User: The target is an HNH endonuclease signature motif containing protein from Escherichia coli.

Target sequence: MKKRIREAFEYQNGQLIWKYRPASHFKSPHAWKSTNSRMAGKPAGKVKADGYVTICLDGKNQYVHRLVWEYHFGDIPAGMEIDHINHNRADNRIENLRLVTRAENAKNLAQRSPTKRNGGQLERIKKALAGTNHR

Starting nanobody, numbered sequentially along the chain: QVQLQESGGGLVQPGGSLRLSCAASGSSFSIYSMGWYRQAPGKQRELVAAISSSGFIYYADSVKGRFTISRDNAKNTVYLQMNSLKPEDTAVYYCTALIEETDDRYWGQGTQVTVSS

Structure prediction before any mutation:
Amino acid sequence: MKKRIREAFEYQNGQLIWKYRPASHFKSPHAWKSTNSRMAGKPAGKVKADGYVTICLDGKNQYVHRLVWEYHFGDIPAGMEIDHINHNRADNRIENLRLVTRAENAKNLAQRSPTKRNGGQLERIKKALAGTNHR
Amino acid sequence: QVQLQESGGGLVQPGGSLRLSCAASGSSFSIYSMGWYRQAPGKQRELVAAISSSGFIYYADSVKGRFTISRDNAKNTVYLQMNSLKPEDTAVYYCTALIEETDDRYWGQGTQVTVSS
Repeated sequence: MKKRIREAFEYQNGQLIWKYRPASHFKSPHAWKSTNSRMAGKPAGKVKADGYVTICLDGKNQYVHRLVWEYHFGDIPAGMEIDHINHNRADNRIENLRLVTRAENAKNLAQRSPTKRNGGQLERIKKALAGTNHR
Repeated sequence: QVQLQESGGGLVQPGGSLRLSCAASGSSFSIYSMGWYRQAPGKQRELVAAISSSGFIYYADSVKGRFTISRDNAKNTVYLQMNSLKPEDTAVYYCTALIEETDDRYWGQGTQVTVSS
């Protein structure tokens, strides 16, 4: 999948830019030409309400921070997650990304509470349901 | 195919330093993403440091500020300077190359680093 990421995107300062993709990425010549005409050269992704940037690649939603990591360093190791160092979920510059364990990621969420919401039931429920960074 | 040869491991006291080297075969080194993983007995292999073909560098939090990764494309070599070593840095250190043209990842055979008094 790493080769497909570099065939689809060029990395520029935290953004993935759609390349003119090869025909092998599409089921038909029409889809190939139509998609490339519309998308090539444009920034990929949309910022979600939770602050993460996502794109749809091959019919599946993908997190841009994960794709940026894979673009530069290959597969994300099993049991690891990609964390934003400055806590800005839309800042996907490779230098703002780090590998963390799921356990370390959960610990960081518990420590990151400027309002001291440790007794907040909603935040505890959100962390339990997601098992990942909620920002 | 790419062959990777690590060197520079050994026994060192806490607070000491070692410099690991990894020589890669082939003329395409400048387009490789290079890195160092380590594996302690009974633990999973973990990424320590990596340097992309474009020069972007990553360090694990456990080594940031103590370890420095660098590359010399003329010598097809990546280095890991390890300062202020701690017993928890004891592991077999593996060089890795990600070949961006083929998306293949290659591993060296490893070099032992032991930090003990």

Reply: Every structure and binding outcome here is computed rather than measured.

User: How does predicted affinity change with S52F, in the binder's CDR2?

Reply: Predicted affinity falls sharply. Binder S52 rests against target F73, and with phenylalanine there, the nanobody cannot be placed reliably on the target. A plausible reading is that the ring needs more room than this spot offers. The starting design remains the current lead.

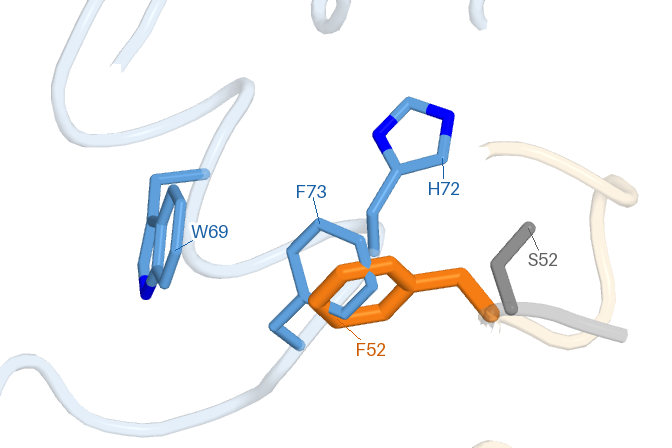
S52F is overlaid on the earlier pose near target W69, H72 and F73, with the old side chain gray, the new one orange and target residues blue. These views use one predicted model apiece and draw its polar contacts as dashes; only those that persist from model to model count as bonds in the text.

User: True or false: Y58F, also in CDR2, strengthens binding.

Reply: False; predicted binding gets much weaker, and the substitution is dropped. Binder Y58 lies against target W69, F73, R98 and L99 and hydrogen bonds to the L99 backbone. Phenylalanine keeps the ring but yields no dependable complex, which suggests that the tyrosine hydroxyl is an important anchor.

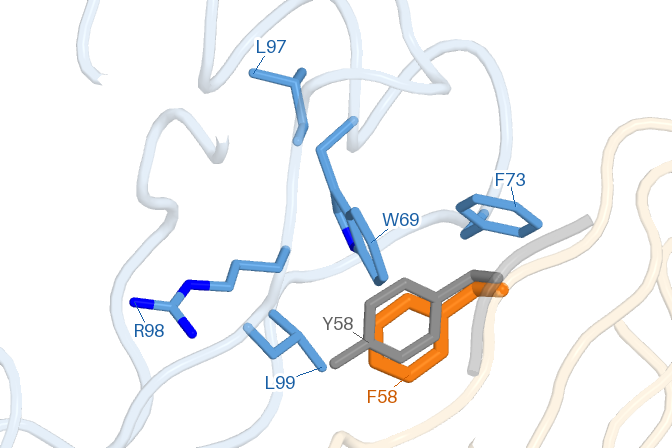
Y58F is shown with target W69, F73, R98 and L99.

User: Are S52I and Y58F, together with L98F in CDR3, likely to strengthen binding?

Reply: No, they are predicted to weaken it greatly. In the current lead, all three binder positions touch target F73, and binder L98 also meets target K2. The variant's binding mode is uncertain. Y58F was damaging alone, so this says little about the bulkier side chains at 52 and 98.

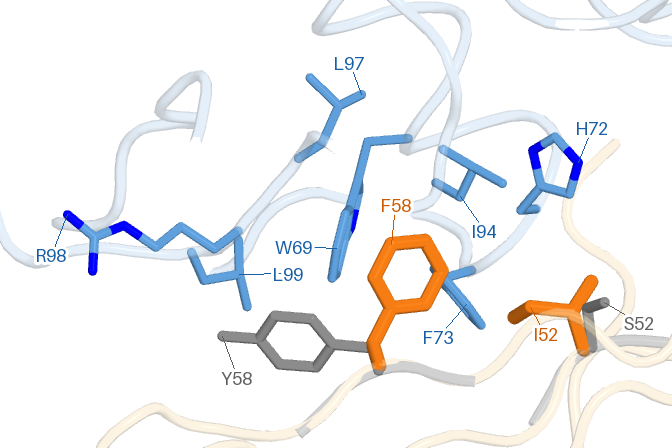
Y58F and S52I are overlaid on the earlier pose beside target W69, H72, F73 and L99.

User: Could R105D in CDR3 boost affinity?

Reply: No, it is expected to reduce affinity severely. Binder R105 hydrogen bonds to the backbone of target F73, whereas the aspartate variant has no trustworthy placement. The substitution shortens the side chain and reverses its charge, and an acid may be unwelcome near backbone carbonyls and target D75.

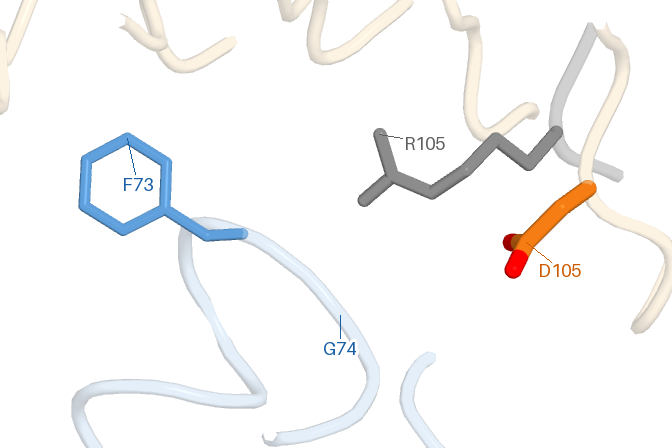
R105D is shown beside target F73 and G74.

User: What happens to predicted affinity with S33A in CDR1, F56R in CDR2 and D103S in CDR3?

Reply: It drops steeply, so the current lead stays. Binder S33 hydrogen bonds to the target H72 backbone, F56 sits against target Y11, H72 and I94, and D103 lies along target K2 and K3. The new contacts cannot be established. Putting arginine on a largely hydrophobic patch could be costly, as could losing the hydroxyl at 33 or the acid at 103.

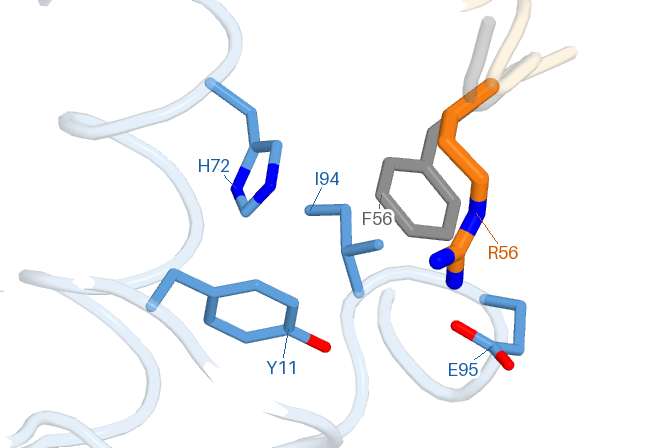
F56R is superimposed on the earlier pose with target Y11, H72, I94 and E95.

User: True or false: S33N, F56Q and D103G, at those same positions, improve binding.

Reply: False; modelled binding is far weaker, and no convincing complex emerges. Glutamine removes the aromatic face that met target Y11, H72 and I94, asparagine needs more space by the H72 backbone, and glycine leaves no side chain beside the target lysines. Any of these might contribute.

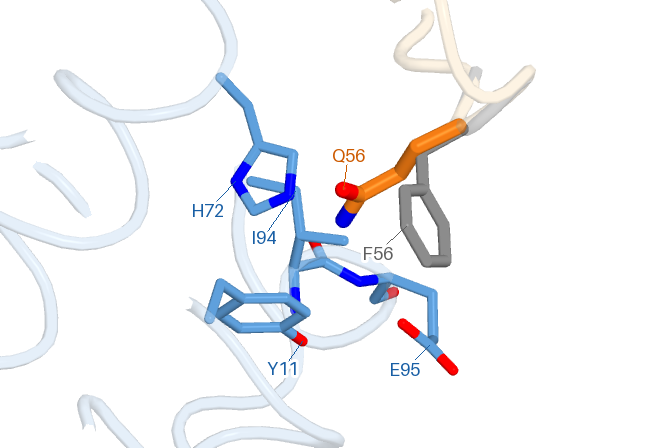
F56Q is superimposed on the earlier pose near target Y11, H72 and I94.

User: Is E100P in CDR3 likely to strengthen binding?

Reply: No, it is predicted to be about neutral and is not carried forward. Binder E100 both leans on target R6 and forms a salt bridge with it. Proline keeps the packing without the charge pair, while binder L98 gains contact with target G74. Either that salt bridge contributes little or the new packing offsets its loss.

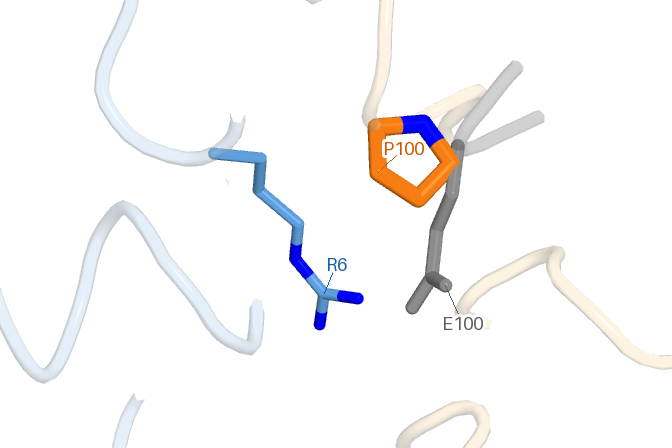
E100P is shown next to target R6.

User: Could I51L in CDR2, with D103I and R105F in CDR3, boost binding?

Reply: No, computed binding declines heavily, leaving no reliable view of the new contacts. Binder I51 only grazes target F73, while D103 lies by target K2 and K3 and R105 bonds to the F73 backbone. Hydrophobic replacements may suit those polar CDR3 surroundings poorly, though the trial isolates none of them.

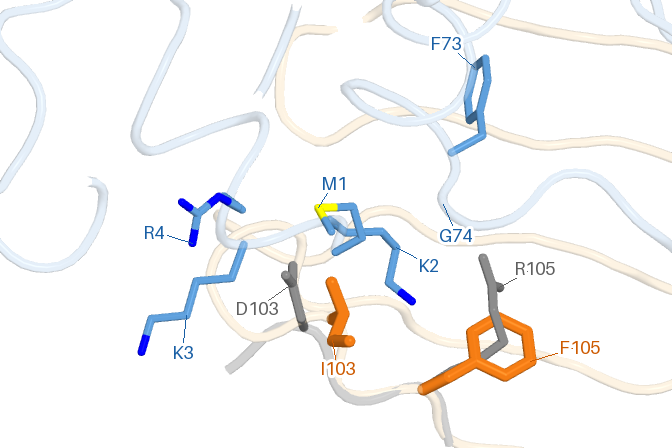
D103I and R105F are laid onto the earlier pose near target K2, K3, F73 and G74.

User: Describe the change in predicted affinity from S33A, F56S and R105D.

Reply: Predicted affinity falls a long way. The original residues engage the target H72 backbone, the patch around target Y11 and I94, and the target F73 backbone, respectively. The variant has no well-defined position. R105D was enough for a large loss alone, so the cost of shrinking 33 and 56 is unresolved.

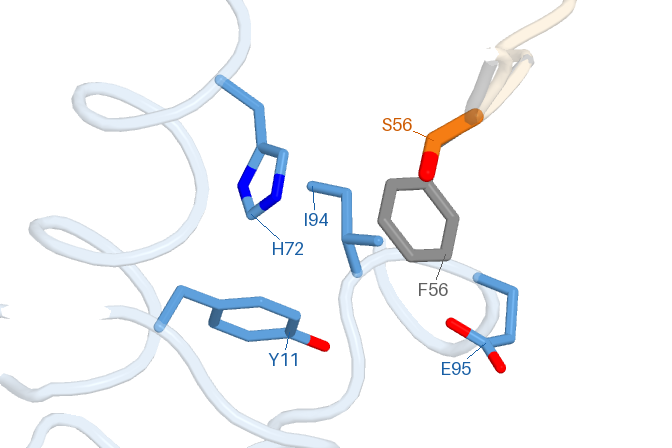
F56S is laid onto the earlier pose beside target Y11, H72 and I94.

User: True or false: I51V, Y58W and E100V strengthen binding.

Reply: False; binding is predicted to be much weaker, with the geometry unresolved. Binder I51 hardly meets target F73, and E100 has already given up its salt bridge to target R6 without evident cost. Suspicion therefore falls on Y58W, whose larger ring lacks tyrosine's hydroxyl for bonding to target L99, but that is an inference.

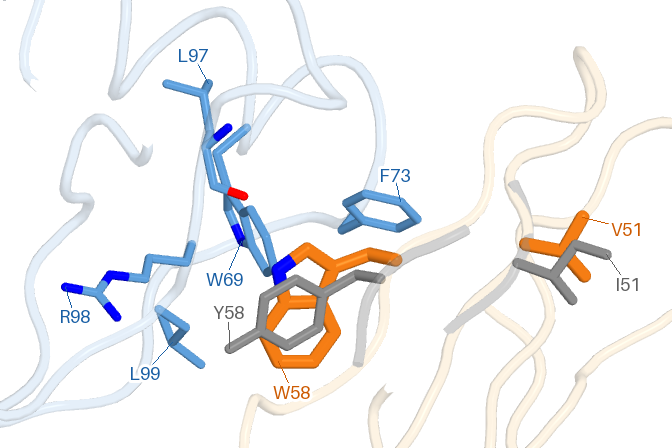
Y58W and I51V are shown with target W69, F73, R98 and L99.

User: Is the combination of S33G, S52K and Y58F likely to bind more tightly?

Reply: No, it is expected to bind far more weakly, and it finds no credible docking arrangement. It removes hydroxyls from the binder residues that bond to the backbones of target H72 and L99, and adds a long, charged side chain beside target F73. Y58F alone could account for the loss.

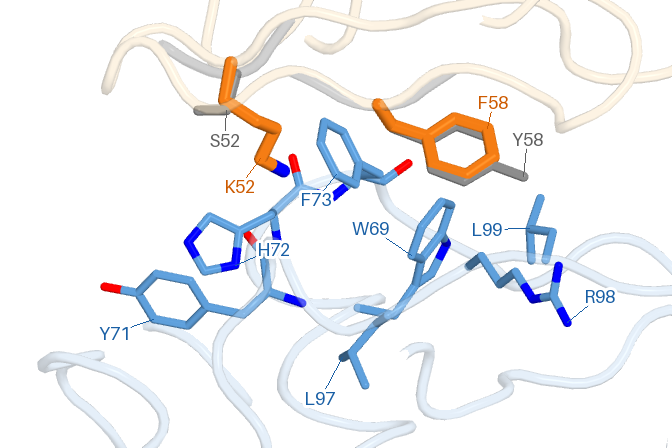
Y58F and S52K are overlaid on the earlier pose with target W69, H72, F73 and L99.

User: Could I51T, Y58L and L98I raise affinity?

Reply: No, predicted affinity is greatly reduced, and the new contacts are unknown. Leucine at binder 58 offers neither a ring for target W69 and F73 nor a hydroxyl for the target L99 backbone, which may explain the result. The effects of altering binder I51, near target F73, and binder L98, against target K2 and F73, cannot be separated out.

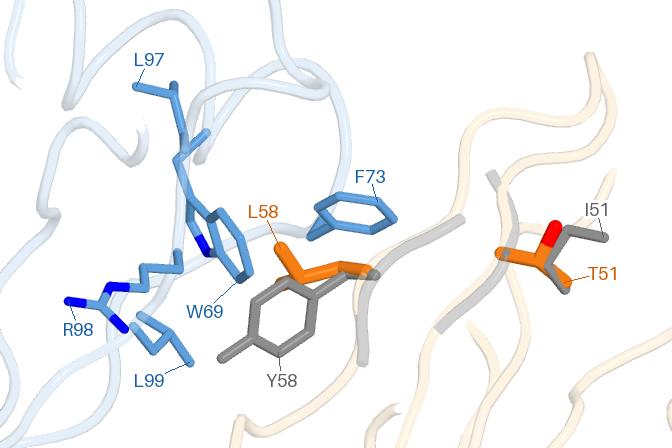
Y58L and I51T are overlaid on the earlier pose near target W69, F73 and L99.

User: How does predicted affinity respond to A50Y in CDR2?

Reply: It plunges, and the starting design is still the current lead. The methyl group of binder A50 sits directly against target F73, and the tyrosine variant cannot be positioned with confidence. As with S52F, the likely problem is a large ring crowding a close fit.

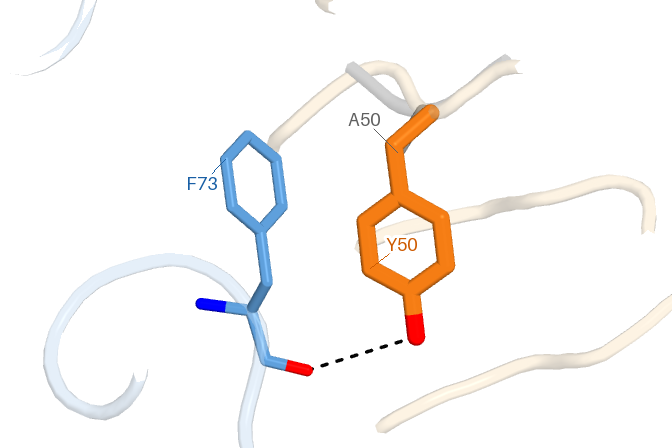
A50Y is shown beside target F73.

User: True or false: R105N in CDR3 strengthens binding.

Reply: True, predicted binding improves, and this becomes the current lead. Binder N105 gives up arginine's hydrogen bond to the target F73 backbone and just brushes target D75. Elsewhere, binder D103 gains a hydrogen bond to the target M1 backbone, and binder Y32 settles against target R6 as E100 loses its packing there.

The original bond thus appears dispensable, and the gain may come from these rearrangements. Asparagine and aspartate are similar in size, so their opposite outcomes point to negative charge as the trouble with R105D.

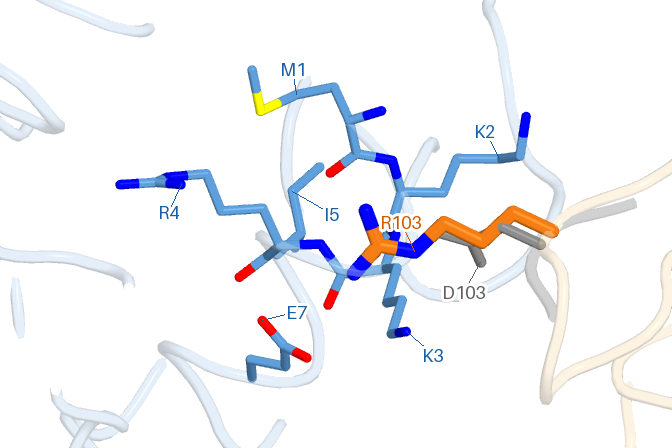
D103R is laid onto the earlier pose near target M1, K2, K3 and R4.

User: Are I31T in CDR1, S54E in CDR2 and E100N in CDR3 likely to strengthen binding?

Reply: Before that, trial order needs restoring: S52Y, F56M and D103R come between A50Y and R105N, made on the starting design. They are predicted to weaken binding greatly and are dropped, with no dependable complex to inspect. Tyrosine may crowd target F73, methionine gives up the ring against target Y11, H72 and I94, and arginine brings positive charge beside target K2 and K3. None is isolated here, and R105N alone is carried forward.

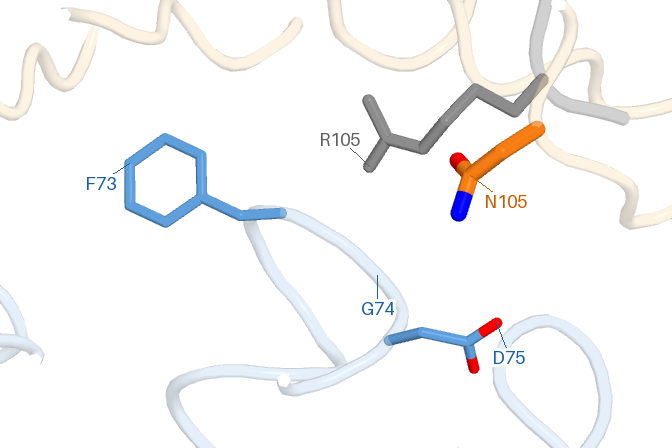
R105N is shown with target F73, G74 and D75.

User: On the R105N design, then, could I31T, S54E and E100N boost affinity?

Reply: Yes, predicted affinity rises, and all three join the current lead. Binder S54 had no steady target contact, but E54 forms a salt bridge with target R6. Binder E100 had come to touch target K3 and R6 only lightly, whereas N100 hydrogen bonds to target K2 and rests against R6. Binder Y32 loses its R6 packing, and position 31 makes no steady contact before or after. The new polar contacts plausibly explain the gain, though no single substitution can be credited.

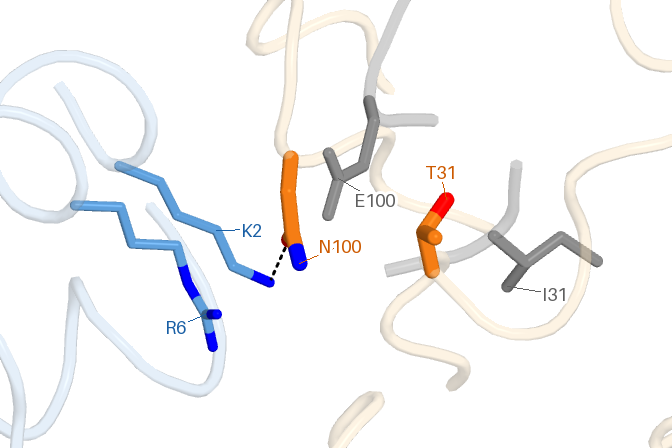
E100N and I31T are shown with target K2 and R6, with the old binder laid onto the new pose.

User: Describe the change in predicted affinity from L98V, I99D and T102S, all in CDR3.

Reply: Predicted affinity rises, and this variant becomes the current lead. Binder V98 keeps leucine's contact with target K2, D99 just reaches K2 where isoleucine had no steady contact, and S102 grazes target K3 as threonine did. Binder N100 also gains a hydrogen bond to target R6. An added acid near this basic stretch, or a better-seated loop, may help, but the contributions are not separable.

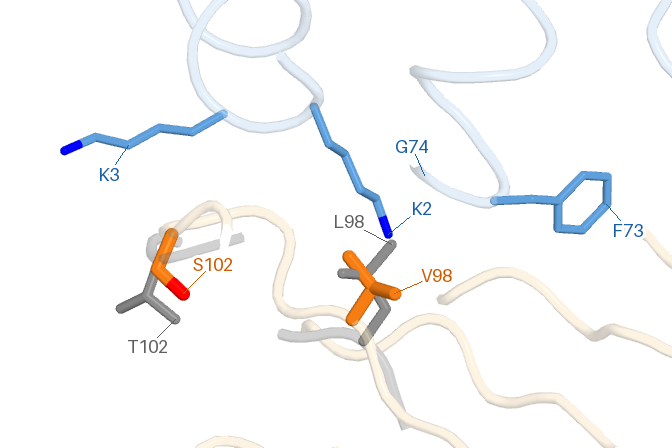
L98V and T102S are shown with target K2, K3, F73 and G74.

User: Which design is best overall, and what does this target want from a binder?

Reply: The best design carries I31T, S54E, L98V, I99D, E100N, T102S and R105N. It is predicted to bind far better than the start, with a confidently modelled interface.

Final sequence: QVQLQESGGGLVQPGGSLRLSCAASGSSFSTYSMGWYRQAPGKQRELVAAISSEGFIYYADSVKGRFTISRDNAKNTVYLQMNSLKPEDTAVYYCTAVDNESDDNYWGQGTQVTVSS

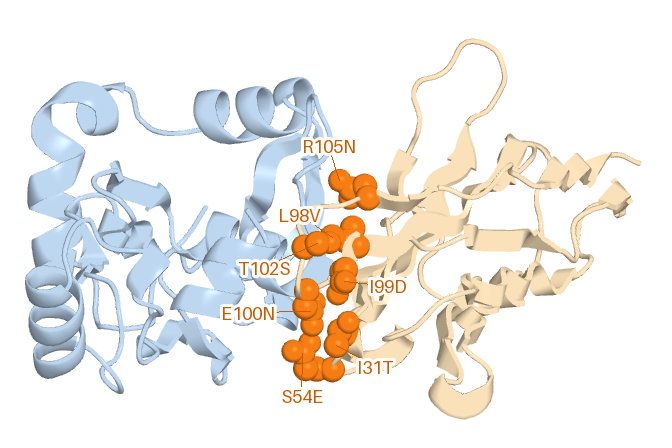
The final complex is shown with the target pale blue, the binder pale orange and the side chains that differ from the start as orange spheres.

The predictions favor preserving the core around target W69, H72 and F73. That means small side chains at binder 50 and 52, and tyrosine at 58 for both ring packing and the bond to the target L99 backbone. Binder F56, against target Y11 and I94, and S33, bonded to the H72 backbone, are also retained, though they were only changed in combinations. In the framework, binder L47 meets target W69 and L99 and binder D61 pairs with target R98; neither was varied.

Along the target's basic stretch from M1 to R6, the predictions favor acidic and polar partners as a group: binder E54 for a salt bridge, N100 for hydrogen bonds to K2 and R6, and D103 for bonds to the backbone of M1, K2 and K3, with a compact V98 against K2. At binder 105 they favor neutral asparagine. They disfavor large rings at 50 or 52, replacing Y58, and aspartate at 105.